# Side-chain swaps in a minibinder against an LpdD-like protein

The target was an LpdD-like chaperone-like domain-containing protein from Bacillota, possibly a single domain of it. Its site was a largely helical surface, with hydrophobic side chains bordered by charged ones.

Target sequence: MLSATITVGSLPYAVTAAITLCGKDAAVVIGGGEVPHVGAAALALPRPSLKNHGGISATASVLCVTGHKEDLLARAAALRLASRLNTSVLVSVGLHLDHATPDDIVRLQANFERLLDKTETWLLEN

Starting 66-residue minibinder: QRFTARERAQAAFAYWLVYNYASNAESAERLLDALADRGLEVPPDFRQRIIDAIRTGGRPNLDDDQ

Predicted structure:
Amino acid sequence: MLSATITVGSLPYAVTAAITLCGKDAAVVIGGGEVPHVGAAALALPRPSLKNHGGISATASVLCVTGHKEDLLARAAALRLASRLNTSVLVSVGLHLDHATPDDIVRLQANFERLLDKTETWLLEN
Amino acid sequence: QRFTARERAQAAFAYWLVYNYASNAESAERLLDALADRGLEVPPDFRQRIIDAIRTGGRPNLDDDQ
Repeated sequence: MLSATITVGSLPYAVTAAITLCGKDAAVVIGGGEVPHVGAAALALPRPSLKNHGGISATASVLCVTGHKEDLLARAAALRLASRLNTSVLVSVGLHLDHATPDDIVRLQANFERLLDKTETWLLEN
Repeated sequence: QRFTARERAQAAFAYWLVYNYASNAESAERLLDALADRGLEVPPDFRQRIIDAIRTGGRPNLDDDQ
């Protein structure tokens, strides 16, 4: 199985994606901040868009780890990648910053968005 | 489609911060304002859903269900 690791930013705002291709399908493990972990996971399946003829959308199933709220992050990432690639995508997300401030979150969000851009590009190319 | 994937992801981050650090709707509003001052602004509909989720202990709906 083909795999890659992509990192954006530097500690404590670094975010990393470990990407594995399983045929046309993908599994993406995203960790970020001071301690990477599994906070939530989402499996997204592509489907024809009901509102945009010829377009691709997706649906997702989400698993939450007790005490973690990355489920909406994992869901959003999986839906984006599955609809863009027209393939099934599993995404795990775990982000942790001790005593995070709004400034910290803005930096982390910017890195996460860039990481998804790079992950999407890599998957489209491979 | 009323919202982009980026807008949904930004709202998911805003909720994650607010969930971890806000104890009520007023503090949630202050945190969301602080994020907006720094360039992370969620659409008004998502902002309200995040605040409502904190009041009720639920999760905001960030889907394109409109």

Every structure and binding verdict here came from computation, not experiment.

Initially, the binder's first helix lay against target Leu72, Leu73, Leu95, Ile105, Leu108 and Phe112. Its second helix met target Pro102, and its C-terminal loop ran past target Asp71 and Arg75. Each mutant was built on the current lead, beginning with this design.

## Arg59Pro

Binder loop residue Arg59 formed a salt bridge with target Asp71, close to the like-charged target Lys69. Checked in silico, proline looked like a wash and was not kept. It only grazed Asp71, so the lost attraction and relieved repulsion may have cancelled.

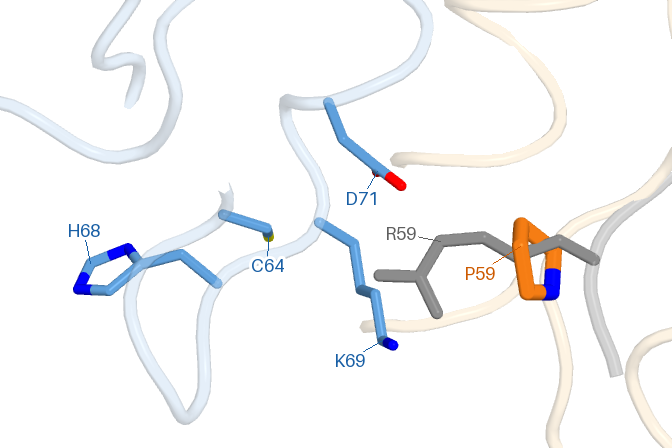
Arg59Pro, with the old side chain gray, the new one orange, and target His68, Lys69 and Asp71 blue. Each close-up shows one of several predicted models, with close polar atoms joined by dashes; the text follows the consensus of the predictions, so the two can differ.

## Tyr19Ser

Tyr19, on the binder's first helix, rested against target Lys69. Engineered into the current lead, serine greatly tightened predicted binding and was carried forward. Ser19 still touched Lys69, while binder Trp16 gained contact with target Glu70 and Leu73. Removing the ring may have let the helix settle better, although Trp16 had made the same gains in Arg59Pro without benefit.

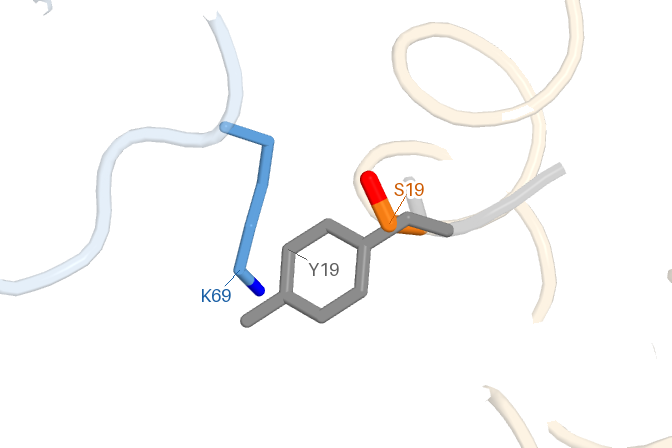
Tyr19Ser beside target Lys69.

## Arg38Val

Arg38, on the binder's second helix, touched target Pro102 and formed a salt bridge with target Asp103. Valine seemed to leave predicted affinity lower, so arginine stayed. Val38 touched both residues and target Val106 but lost the bridge. Binder Tyr15 and Tyr21 also lost contact with target Lys69 and Ala100, respectively, so the cost may have been spread across the interface.

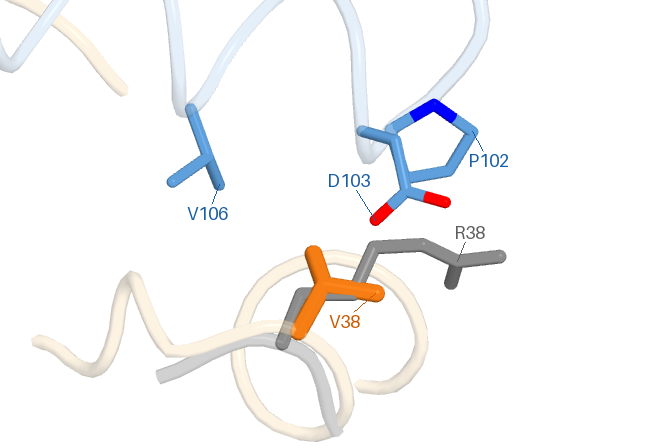
Arg38Val beside target Pro102, Asp103 and Val106.

## Ala9Val

Ala9, on the binder's first helix, scarcely reached target Leu73. Our model suggested that valine enhanced recognition, and this mutant became the current lead. Val9 nestled against target Phe112 and Glu113, and binder Ala5 met target Arg80. The extra methyl groups probably filled space that alanine had left open.

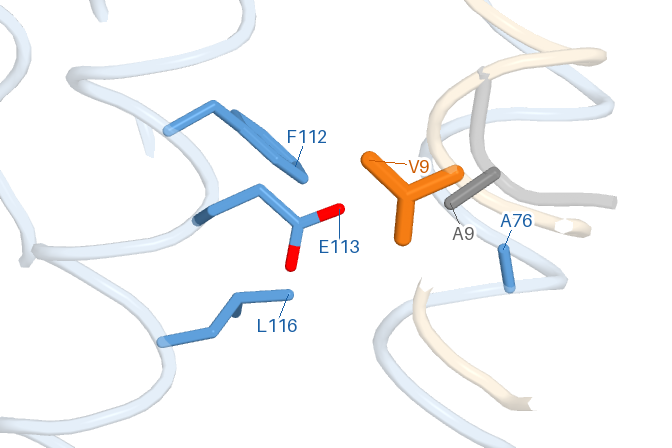
Ala9Val among target Ala76, Phe112, Glu113 and Leu116.

## Tyr21Phe

Tyr21, on the binder's first helix, lay against target Ala100 and hydrogen-bonded to its backbone. Phenylalanine came out about even in silico and was set aside. The ring still touched Ala100, suggesting that the hydroxyl's bond contributed little.

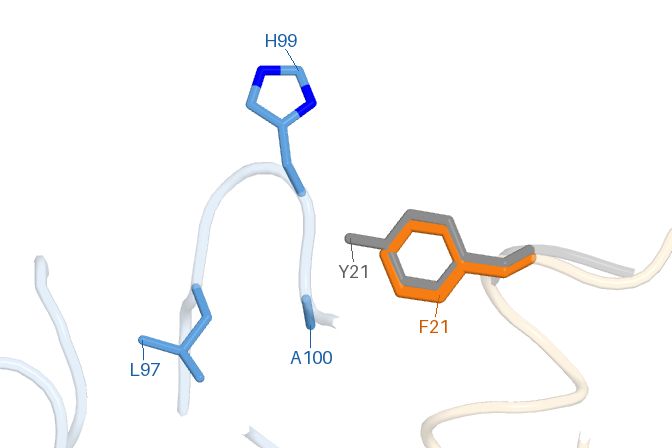
Tyr21Phe near target Leu97, His99 and Ala100.

## Phe13Gln and Asp63Ala

Phe13, on the binder's first helix, sat among target Leu73, Leu95, Ile105, Leu108, Gln109 and Phe112. Binder loop residue Asp63 paired with target Arg75. Introduced together, the swaps greatly loosened predicted binding and were dropped.

Gln13 retained only Gln109, and Ala63 hardly reached Arg75. New contacts from binder Arg6 and Val9 did not compensate. Putting a polar amide in place of a ring surrounded by hydrophobic residues was a plausible cause, but neither swap was tested alone.

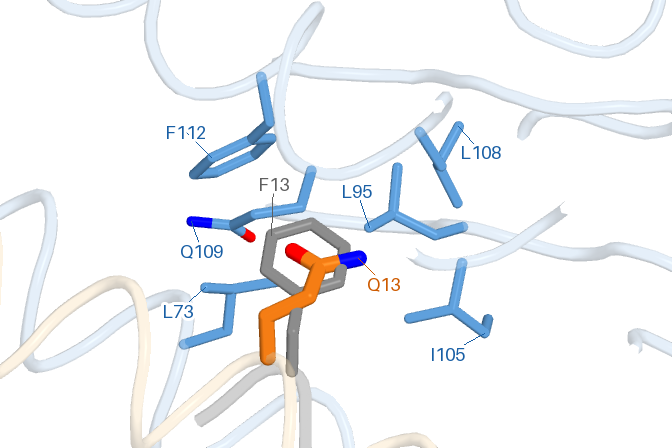
Phe13Gln among target Leu73, Leu95, Ile105, Leu108, Gln109 and Phe112.

## Arg59Tyr

In the current lead, binder Arg59 bridged to target Asp71 and hydrogen-bonded to the backbone of target His68. Tyrosine appeared to lower computed affinity and was not kept. It hydrogen-bonded to Asp71 and touched target Leu72. Since proline had been tolerated without the salt bridge, the bulky ring may have suited this spot poorly.

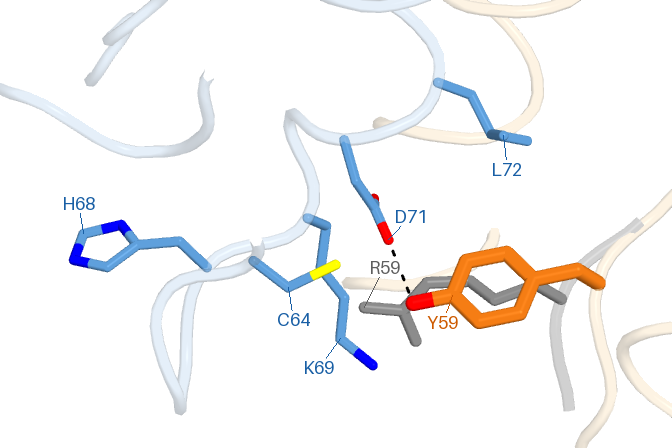
Arg59Tyr near target His68, Lys69, Asp71 and Leu72.

## Arg38Asp

Binder Arg38 still touched target Pro102 and paired with target Asp103. Modelling suggested that aspartate left recognition about the same, and the current lead stood. Asp38 brought a negative charge near Asp103 but hydrogen-bonded to its backbone, which perhaps offset the repulsion and the missing bridge.

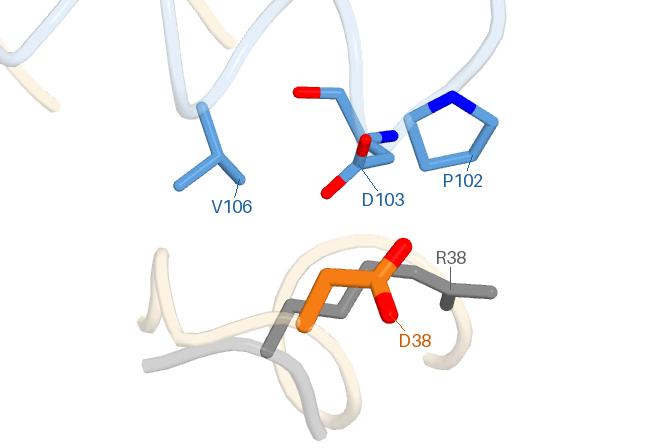
Arg38Asp beside target Pro102, Asp103 and Val106.

## Arg59Ser

Serine replaced binder Arg59, the partner of target His68 and Asp71. Checked computationally, it looked neutral and was not adopted. Ser59 merely brushed Asp71, again implying that the salt bridge was dispensable.

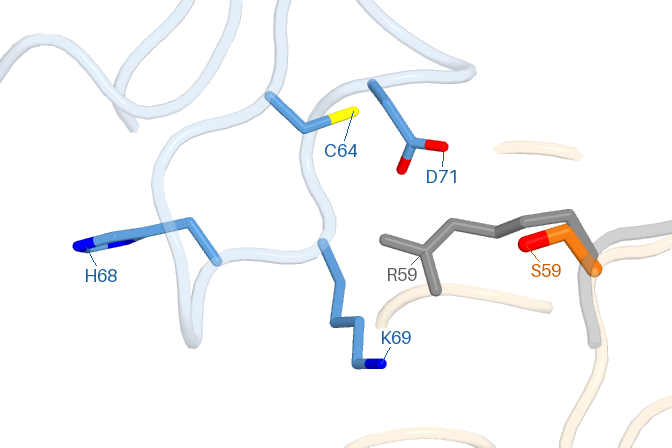
Arg59Ser near target His68, Lys69 and Asp71.

## Arg8Leu

Arg8, on the binder's first helix, only skimmed target Ala76. Built into the current lead, leucine preserved predicted binding but was not carried forward. It made glancing contact with target Arg75, Ala76 and Leu79, probably too little to bury it. New polar contacts from the binder's C-terminal loop brought no evident gain.

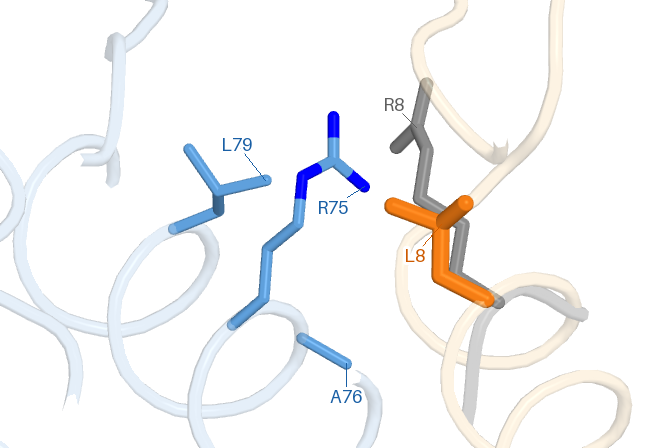
Arg8Leu near target Arg75, Ala76 and Leu79.

## Arg6Tyr

Arg6, on the binder's first helix, had marginal contact with target Glu113. Tyrosine seemed to leave modelled affinity where it was, and arginine remained. The ring leaned on Glu113, a charged partner that likely offered little hydrophobic reward.

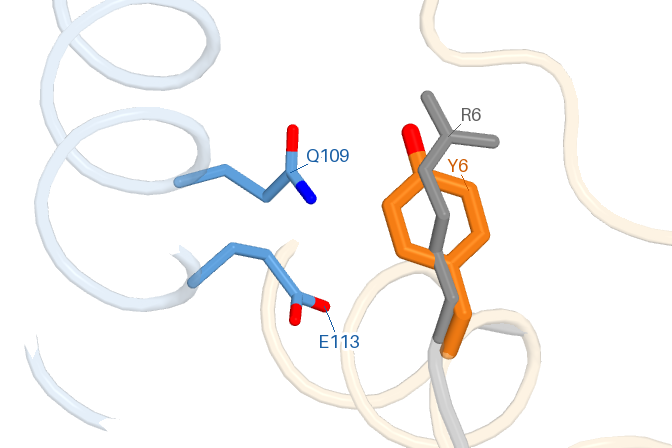
Arg6Tyr near target Gln109 and Glu113.

## Pro60Leu

Binder loop residue Pro60 rested on target Leu72. Our model suggested that leucine did not affect recognition, so proline stayed. Leu60 covered the same residue, and the salt bridge to target Arg75 passed from binder Asp63 to Asp64. The loop apparently found an equivalent arrangement.

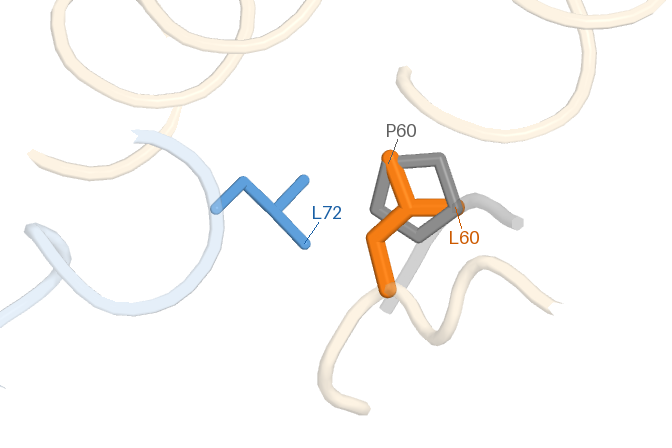
Pro60Leu beside target Leu72.

## Gln1Tyr and Arg38Glu

The binder's N-terminal Gln1 grazed target Asn52, while its Arg38 bridged to target Asp103. In silico, the pair looked like a downgrade and was discarded. Tyr1 found no lasting contact, Glu38 sat against the like-charged Asp103, and binder Tyr21 lost its packing against target Ala100. Repulsion without aspartate's backbone bond could explain this, though the swaps were not separated.

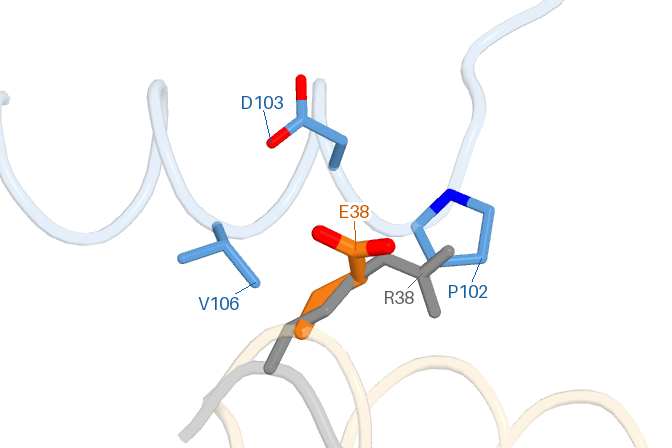
Arg38Glu beside target Pro102, Asp103 and Val106.

## Ser19Arg

Binder Ser19 touched target Lys69 and made a backbone hydrogen bond with it. Placed in the current lead, arginine maintained predicted binding, and serine was retained. Arg19 kept the contact without the bond. Tolerance of this long, flexible side chain suggested that tyrosine's drawback had been its rigid ring more than size alone.

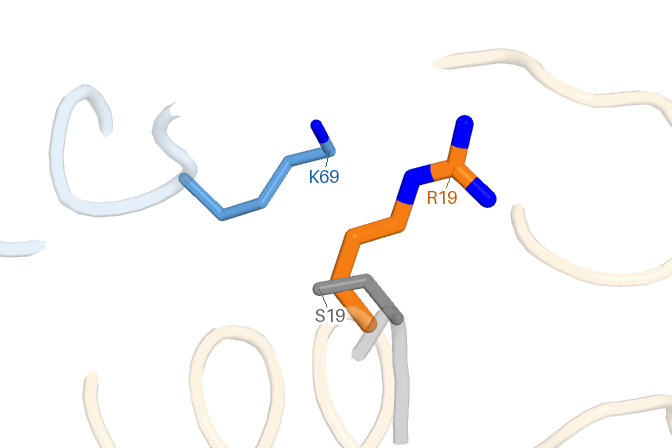
Ser19Arg beside target Lys69.

## Gln10Arg and Leu35Met

Gln10, on the binder's first helix, hardly reached target Gln109 and Glu113. Leu35, on its second, lay against target Pro102 and Ile105. Together the swaps appeared to raise predicted affinity, and both entered the current lead.

Arg10 formed a salt bridge with Glu113, and Met35 extended to target Val106. Binder Arg6 also paired with target Asp117, while some contacts elsewhere were lost. Better charge pairing, wider hydrophobic coverage or both may have helped, and neither swap could be credited alone.

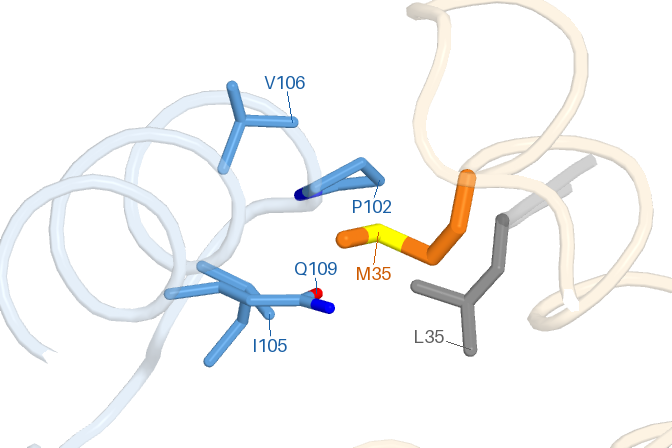
Leu35Met among target Pro102, Ile105, Val106 and Gln109.

## Leu62Tyr

Binder loop residue Leu62 lay against target Leu72. The model suggested that tyrosine severely hindered recognition, so leucine stayed. Tyr62 touched target Val62, Leu72 and Arg75 and hydrogen-bonded to target Asp71, while binder Tyr21 and Arg59 lost target Ile105 and Leu72, respectively. Accommodating the ring may have shifted the binder, but the contacts did not explain so large a drop.

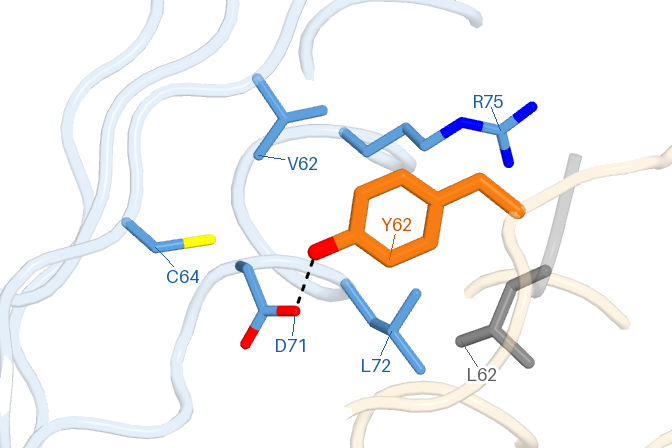
Leu62Tyr, with the old binder laid onto the new pose, near target Val62, Asp71, Leu72 and Arg75.

## Asp63Trp

Binder loop residue Asp63 formed a salt bridge with target Arg75. Checked in silico, tryptophan looked like an upgrade and was carried forward. It spread across target Leu72, Arg75, Ala76 and Leu79. Covering this mostly nonpolar patch was probably worth more than an ion pair competing with water.

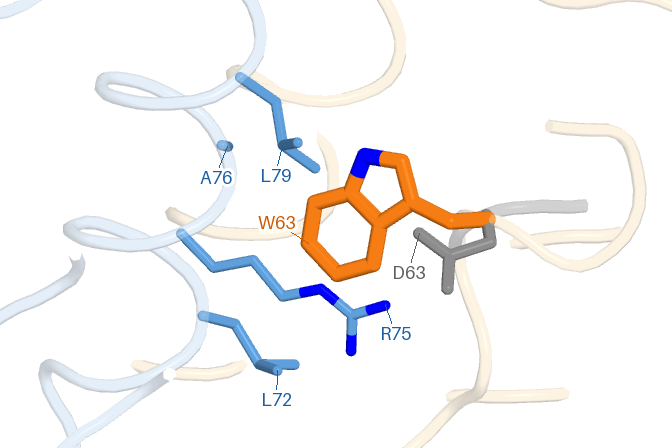
Asp63Trp beside target Leu72, Arg75, Ala76 and Leu79.

## Arg59Glu

Binder Arg59 paired with target Asp71, near target Lys69. Engineered into the current lead, glutamate loosened predicted binding and was dropped. It put a negative charge beside Asp71, and binder Tyr21 and Ala34 lost target Ile105 and Pro102, respectively. Given the neutral serine and proline mutants, repulsion was a likelier cause than the lost bridge.

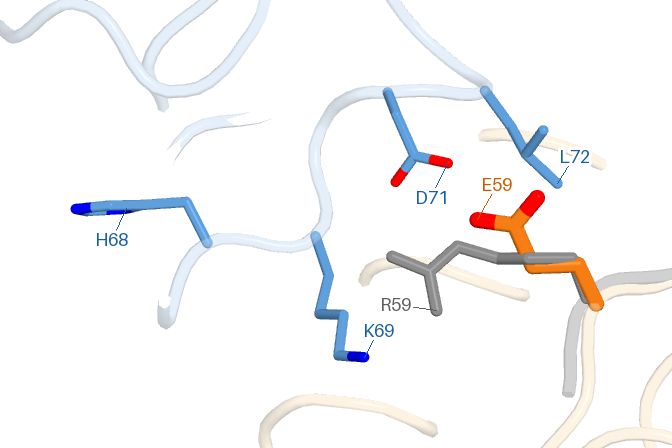
Arg59Glu near target His68, Lys69, Asp71 and Leu72.

## The final design

The best design was the Asp63Trp mutant, which also carried Ala9Val, Gln10Arg, Tyr19Ser and Leu35Met. Its predicted binding was far better than the starting design's, and its interface was modelled with confidence.

Final sequence: QRFTARERVRAAFAYWLVSNYASNAESAERLLDAMADRGLEVPPDFRQRIIDAIRTGGRPNLWDDQ

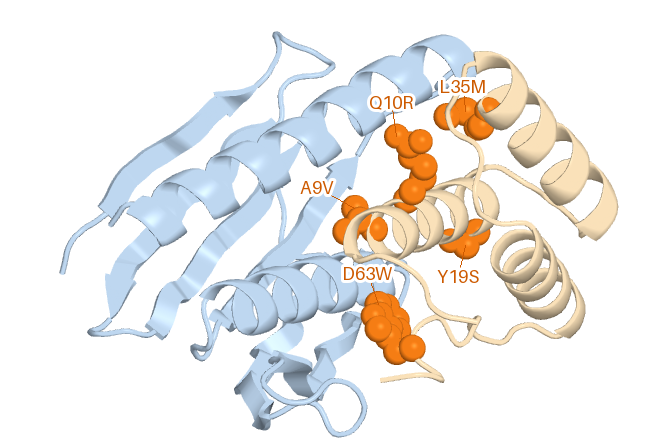
The final complex, with the target pale blue, the binder pale orange, and side chains that differ from the start as orange spheres.

## What the predictions favored

The predictions favored a hydrophobic face on the binder's first helix: aromatic Phe13 and Trp16 against target Leu73, Leu95 and Leu108, and valine at binder position 9 against target Phe112. The case for Trp16 rested on contacts alone. In the binder's loop, they favored tryptophan at 63, covering target Leu72, Ala76 and Leu79.

Around this core, binder Arg10 and Met35 were favored as a pair, facing target Glu113 and the patch around target Ile105. Binder position 19 accepted serine or arginine, 21 tyrosine or phenylalanine, 38 arginine or aspartate, and 59 arginine, serine or proline.

The predictions argued against tyrosine at binder positions 19, 59 and 62, glutamate at 59 and valine at 38. Glutamine at 13 and glutamate at 38 were also suspect, though seen only in double mutants. Additional contacts did not reliably improve predicted binding, whereas the single swaps that covered nonpolar target surface from positions 9 and 63 did.